Fitting a nanobody to an inhibitor I9 domain from Rhizoctonia solani

The site posed a problem of mixed chemistry. On this inhibitor I9 domain-containing protein from Rhizoctonia solani, strands bearing tyrosines and a leucine lay beside loops rich in acidic residues and asparagines. A binder had to cover greasy surface while satisfying polar groups that would otherwise be content in water. All structures and binding outcomes here were computed, and none were measured.

The target sequence: MQPACVSITKAEDKPIADSYLVKLKEGADVEGHLDWIQGQSRKYTGTLYKCKVEYRYENIRGYAAYLSGPALDELTKRDDVQAIYENCEVEPETTE

The starting nanobody: QVQLVESGGSLVQPGGSLRLSCAASGRTSTVHTMGWFRQAPGKEREFVAAIILKIGATNYADSAKGRFTLSRDNTKNTVYLQMNSLKPDDTAVYYCAASRSNKLSTDGSRYAYWGQGTQVTVSS

The predicted pose of the binder on its target:
Amino acid sequence: MQPACVSITKAEDKPIADSYLVKLKEGADVEGHLDWIQGQSRKYTGTLYKCKVEYRYENIRGYAAYLSGPALDELTKRDDVQAIYENCEVEPETTE
Amino acid sequence: QVQLVESGGSLVQPGGSLRLSCAASGRTSTVHTMGWFRQAPGKEREFVAAIILKIGATNYADSAKGRFTLSRDNTKNTVYLQMNSLKPDDTAVYYCAASRSNKLSTDGSRYAYWGQGTQVTVSS
């Protein structure tokens, strides 16, 4: 049986470094998940690894966060995560 | 190039409902957020609602909360604004806008692409 890791959907545009959009499954305990993220953030305090929620989207059980290294890896293993997407921003058009 | 075409604007009685559509075409891969702004005659254009296409996250202006619902159909590159309990002060030209970022900005200057607008009139 394959490991139950959530794959990360790559951005078509230039990805923002370590920035991800995360969507939780129907029925997920959003508050418990966010408490877990905060615990992960404390675990990596003083390291180069990022684990910080940037925005919470209340209507979809989702959030935007900076995540790297083991914080990102642990997130992909959670059974309450539906999808993870690379966040992105298109470069300014002034380069015409 | 991204083109946005609004439809669905009409004359409707107070308390009525109306559904606006906005279809995106062209290089739609650069469109990450779509939303609606409106402008009444003599007033500044104001934010109504926006949605992040990839994840469905939404933001609504206070005047729209509870009455308007923004949804998406990614297979058609289209967003829909369902407007219920319409009031005369909802009368405006409604503009579809699109952004190249995954941010739910209420600032119109953050939106790179704009439609030509569709008129909504709420009159008793």

Numbering runs sequentially along each chain, without an antibody scheme. A script chose the changes, all in the binder, and each trial was compared with the best design so far, the baseline.

Trial 1 made S29I/I55V/T58M/Y113H. In CDR2, I55 had packed against target Y57, I60 and Y85, and T58 had hydrogen-bonded to target N59. S29 had grazed target E12 and D13, and Y113 had no steady contact. Together the changes were a predicted setback for binding. No reliable pose emerged, so any explanation is inference, but valine may have covered too little of the hydrophobic patch.

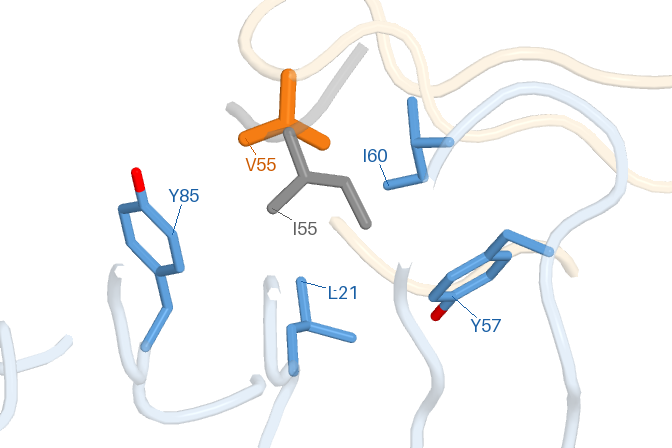
I55V near target L21, Y57, I60 and Y85, with the old side chain gray, the new one orange and target residues blue. Throughout, dashed lines are the polar contacts of just the one model drawn; a bond that most other predictions lack is treated as absent in the text.

Trial 2 made T30H/G56N/R100V/S101N. T30 in CDR1 had brushed target D13 and V90, and the G56 backbone had bonded to target N59. In CDR3, R100 and S101 had rested on target V90 and E89, respectively. The set left predicted binding about as it was, and the baseline stayed. With the pose uncertain, I could not say how the replacements were accommodated.

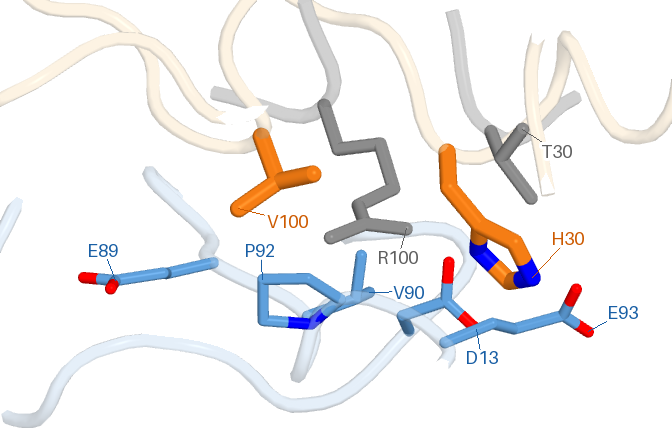
R100V and T30H with target D13, E89, V90, P92 and E93.

Trial 3 made K54L/A57T/T58S/L104V. K54 had lain against target Y85, A57 against target Y57 and I60, and L104 against target Y57, while T58 had bonded to target N59. The variant was predicted to be the weaker binder and could not be placed confidently. Threonine and valine both branch close to the backbone, which may have spoiled the fit around target Y57.

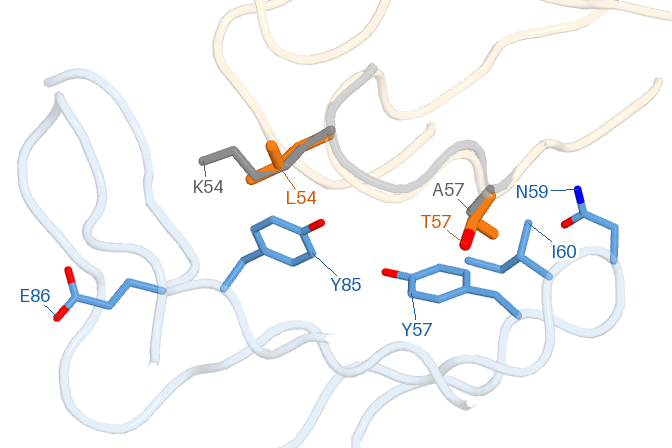
A57T and K54L laid onto the earlier design's pose, with target Y57, N59, I60, Y85 and E86.

Trial 4 made K54M/R100K, replacing the residues that touched target Y85 and V90. The pair was a setback for modelled binding and gave no dependable pose. Lysine keeps arginine's charge but lacks its flat guanidinium group, a possible cost, although the removal of K54 could not be excluded.

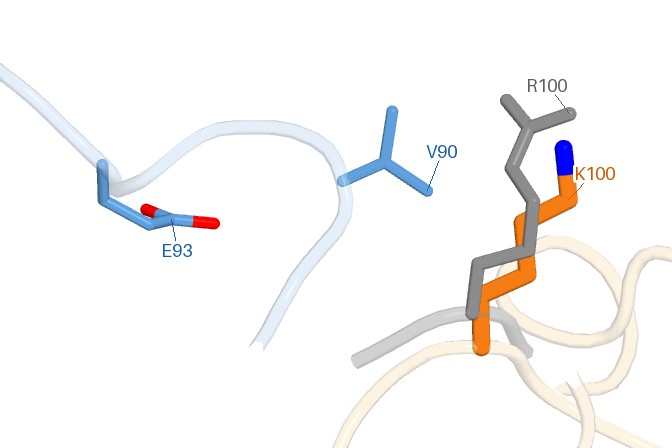
R100K beside target V90 and E93.

Trial 5 made H32L/I52T/A57T/S101Y. H32 in CDR1 had hydrogen-bonded to target D13 and packed against target C88. I52 and A57 had both touched target Y57, and S101 target E89. These changes weakened predicted binding and left the pose unresolved. Leucine offers an aspartate no hydrogen bond, and the threonines put hydroxyls into a nonpolar contact, so either could have hurt.

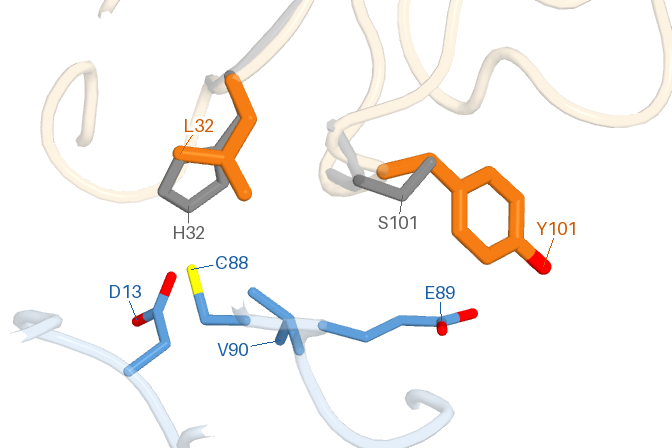
S101Y and H32L laid onto the earlier design's pose, with target D13, C88, E89 and V90.

Trial 6 made I52P/I55L, at CDR2 residues that had both packed against target Y57, with I55 also reaching target I60 and Y85. This was the weaker binder in the prediction, with no trustworthy pose. I suspected proline, which removes a backbone NH and restricts the loop, more than the conservative leucine, but the trial did not separate them.

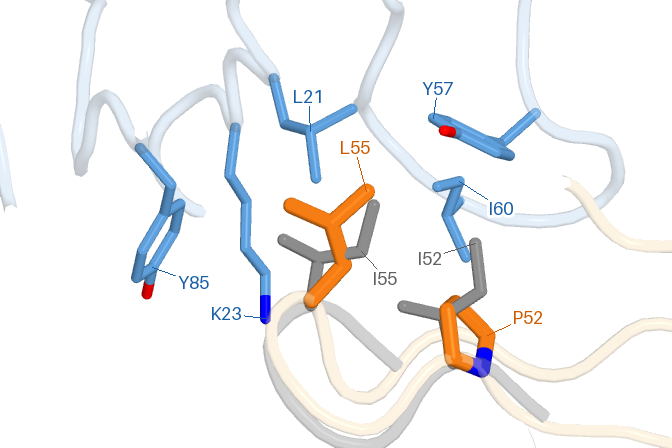
I55L and I52P with target L21, K23, Y57, I60 and Y85.

Trial 7 made T58H/R100E/S101T/Y113N. The old residues at 58, 100 and 101 had met target N59, V90 and E89, respectively, while Y113 had no lasting partner. The combination was a computed setback, and its pose was doubtful. Glutamate at 100 would bring negative charge toward target E89, E91 and E93, making repulsion a plausible contributor.

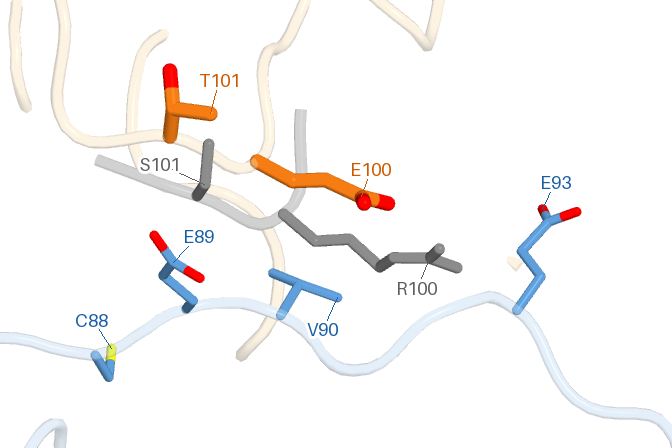
R100E and S101T with target C88, E89, V90 and E93.

Trial 8 made I55R/G56P/R100T/L104R. I55 and L104 had supplied hydrophobic packing around target Y57, G56 a backbone bond to target N59, and R100 a contact with target V90. Predicted binding weakened, and no convincing complex formed. Charged arginines may have been poor substitutes for the leucine and isoleucine, and proline could have distorted the CDR2 turn.

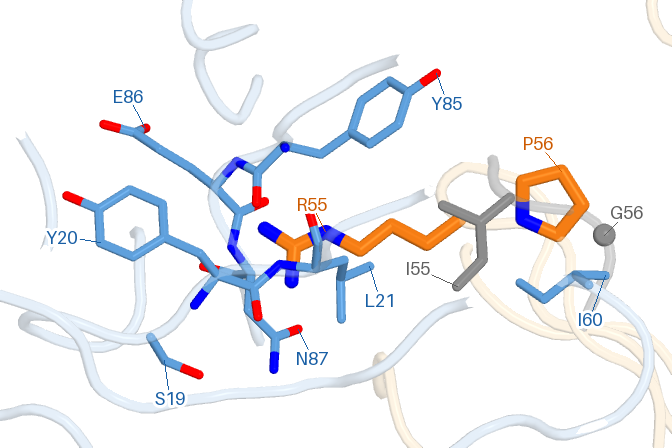
I55R and G56P laid onto the earlier design's pose, with target S19, Y20, L21, I60, Y85, E86 and N87.

Trial 9 made S29N/T30N/T58H/Y113L. S29 and T30 had only skimmed the target near its D13, and Y113 had made no steady contact, leaving T58, bonded to target N59, as the only firmly engaged residue. The variant was expected to bind more weakly and lacked a settled pose. Histidine at 58 had now appeared in two losing sets and was perhaps too bulky there.

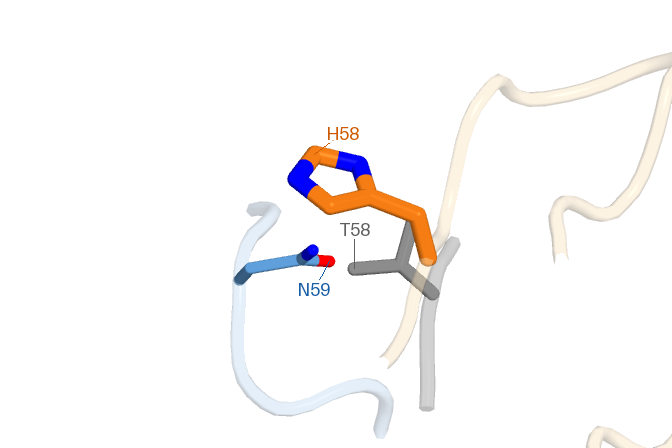
T58H beside target N59.

Trial 10 made G56P/R100T, again altering the contacts with target N59 and V90. The pair was a predicted setback, with no reliable pose, so the arginines of trial 8 were not needed for a loss. Since other replacements at both positions had been roughly neutral in trial 2, I leaned toward proline's backbone restriction as the cause.

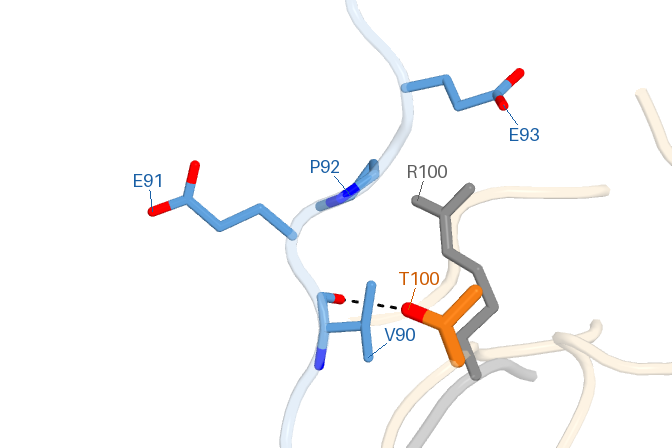
R100T with target V90, E91, P92 and E93.

Trial 11 made T58G/K103S. T58 had bonded to target N59 through both backbone and side chain, whereas K103 in CDR3 had no steady contact. The pair strengthened predicted binding and became the baseline. G58 kept the backbone bond, showing that the threonine hydroxyl was dispensable, and S103 had no steady partner. Elsewhere, R27 gained a salt bridge to target E93, T30 packed against target V90, and R100 bonded to that valine's backbone, while H32 lost its contact with target C88. Trimming side chains may have let the binder settle differently, though neither change could be credited alone.

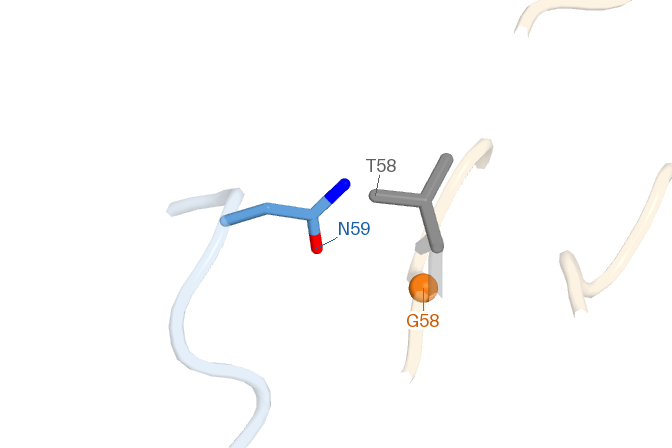
T58G beside target N59.

Trial 12 made G58A/R100K/S101G/L104G. G58 had bonded to target N59, R100 had gripped the backbone of target V90 and packed against target V90 and P92, and S101 and L104 had touched target E89 and Y57. The variant was predicted to be much the weaker binder, without a credible pose. The glycines probably stripped packing from CDR3 and loosened it, and lysine may not have reproduced arginine's bonding.

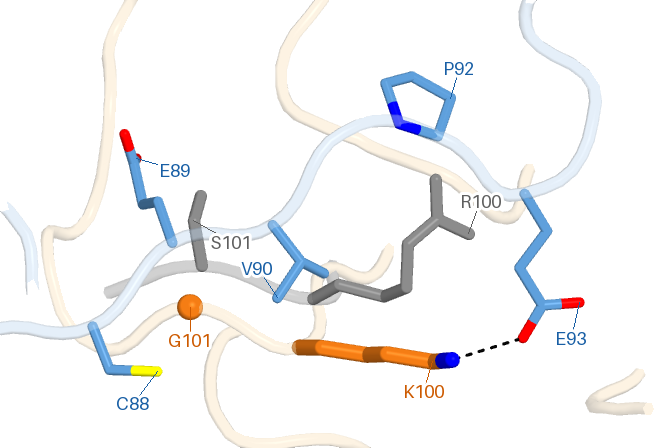
R100K and S101G with target C88, E89, V90, P92 and E93.

Trial 13 made T30S/H32K/K54F/N59R. T30 had packed against target V90, H32 had bonded to target D13, K54 had lain on target Y85, and the binder's N59 had just reached target Y55. The set was a large improvement in predicted binding and was carried forward. S30 retained its contact, while K32 formed a salt bridge to target D13 and also touched target V90. F54 covered target L21 as well as Y85, and R59 packed against target Y55.

The backbones of G58 and target E58 also bonded, and Q1 and R27 made new contacts with target E93, although I55 lost target I60 and N102 lost a hydrogen bond to target N87. A full positive charge by the aspartate and an aromatic ring on the hydrophobic patch both made chemical sense, but their shares of the gain were unknown.

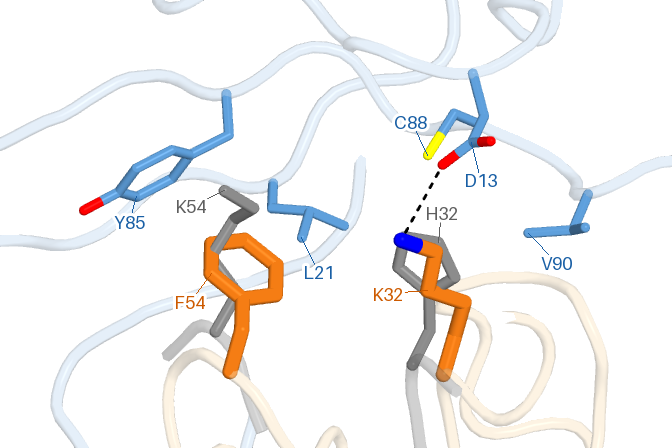
H32K and K54F with target D13, L21, Y85, C88 and V90.

Trial 14 made K32Y/I55Q/A57N/R59Y. K32 had paired with target D13, I55 had packed against target L21, Y57 and Y85, A57 against target Y57 and I60, and R59 against target Y55. The changes sharply weakened modelled binding, and the pose became uncertain. Losing the salt bridge while putting polar amides into the hydrophobic contact was a likely explanation.

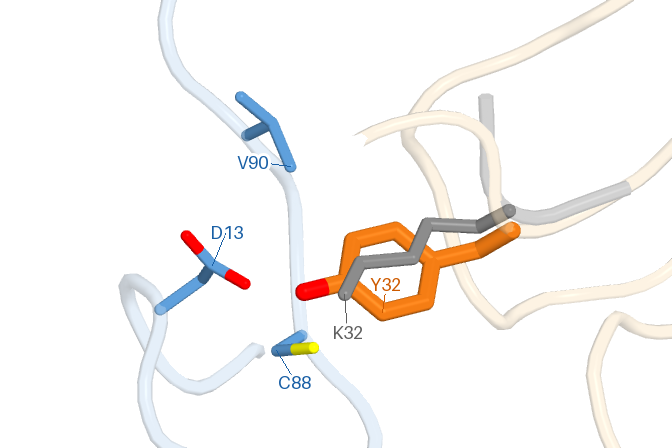
K32Y laid onto the earlier design's pose, with target D13, C88 and V90.

Trial 15 made R27G/F54Y/G56S/S103F. R27 had formed a salt bridge with target E93 and bonded to the backbone of target E91. F54 had covered target L21 and Y85, G56 had bonded to target N59, and S103 had by now found a hydrogen bond to target N87. The variant was by far the weaker binder in the prediction and had no secure pose. Glycine and phenylalanine could not replace the side-chain bonds at 27 and 103, which probably contributed.

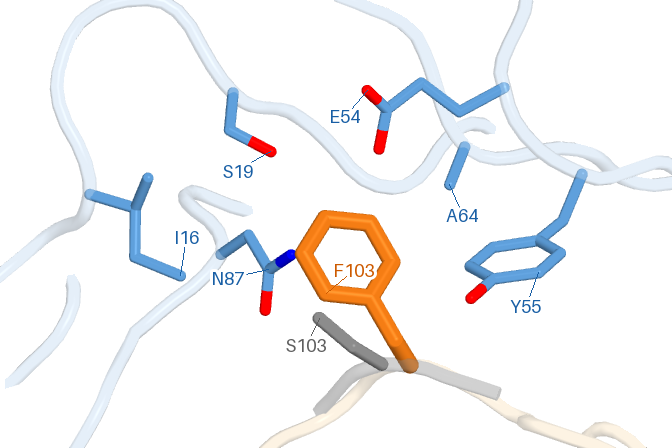
S103F with target I16, S19, E54, Y55, A64 and N87.

Trial 16 made L53V/I55L/G58A/S105Y. I55 had touched target L21, Y57 and Y85, and the G58 backbone had bonded to target E58 and N59. L53 and S105 had no steady contacts. The set was a predicted improvement and became the baseline. L55 kept target L21 and Y85 but exchanged target Y57 for I60, A58 preserved the backbone bonds, and V53 and Y105 found no steady partners. Leucine may have fitted the patch better, and alanine may have steadied the backbone. Both had appeared in losing sets, in trials 6 and 12, so their surroundings evidently mattered.

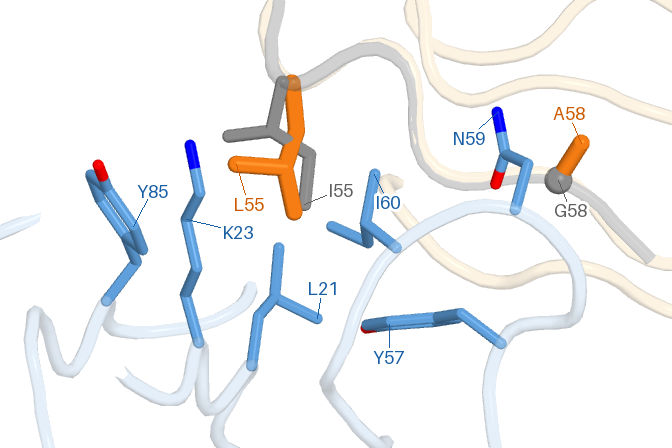
I55L and G58A with target L21, K23, Y57, N59, I60 and Y85.

Trial 17 made I52Y/L55N/A57S/S103I. I52, L55 and A57 had together covered target L21, Y57, I60 and Y85, while S103 had bonded to target N87. The changes greatly weakened predicted binding and left no dependable pose. They put polar groups on the greasy patch and a greasy side chain at a hydrogen-bonding position, a likely mismatch in both places.

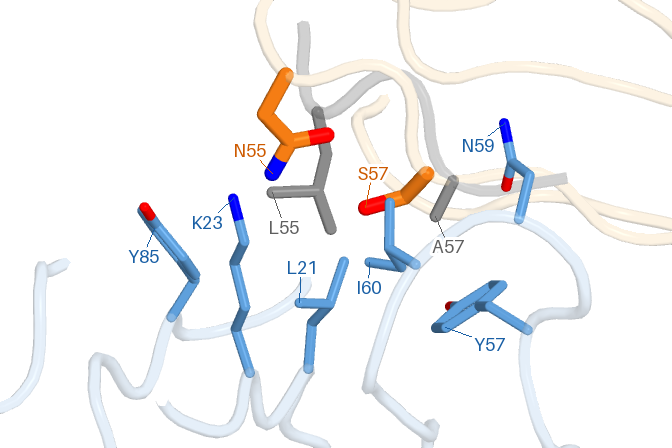
A57S and L55N with target L21, K23, Y57, N59, I60 and Y85.

The best design was that of trial 16, with a confidently modelled interface and far better predicted binding than the start. It carried T30S/H32K/L53V/K54F/I55L/T58A/N59R/K103S/S105Y, accumulated in trials 11, 13 and 16.

The final sequence: QVQLVESGGSLVQPGGSLRLSCAASGRTSSVKTMGWFRQAPGKEREFVAAIIVFLGAARYADSAKGRFTLSRDNTKNTVYLQMNSLKPDDTAVYYCAASRSNSLYTDGSRYAYWGQGTQVTVSS

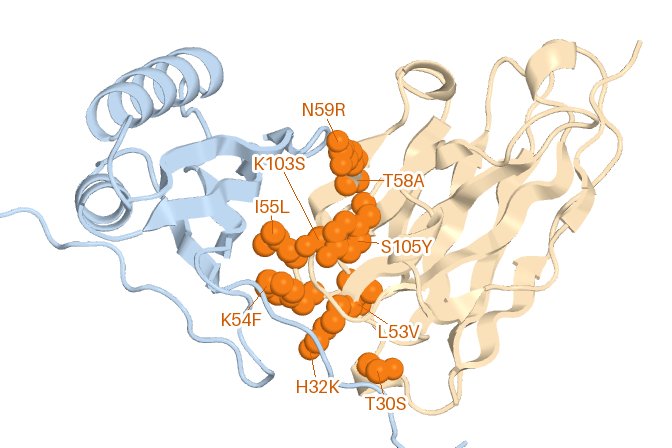
The final complex, with the target pale blue, the binder pale orange and side chains that differ from the start as orange spheres.

The predictions favored a hydrophobic CDR2, with I52, F54, L55 and a small A57 covering target L21, Y57, I60 and Y85, and with R59 and L104 against target Y55. Glycine at 56 and glycine or alanine at 58 suited backbone bonding to target E58 and N59. Around that core they favored positive side chains facing acids: R27 with target E93, K32 with target D13, framework K65 with target E58, and R100 with target E89 as well as the backbone of target V90. A small polar S103 served target N87.

They disfavored sets with polar replacements at 55 or 57, proline at 52 or 56, bulk at 58 or 103, or an acid at 100. Because every trial combined changes, these preferences were better supported as a pattern than as rules for single residues.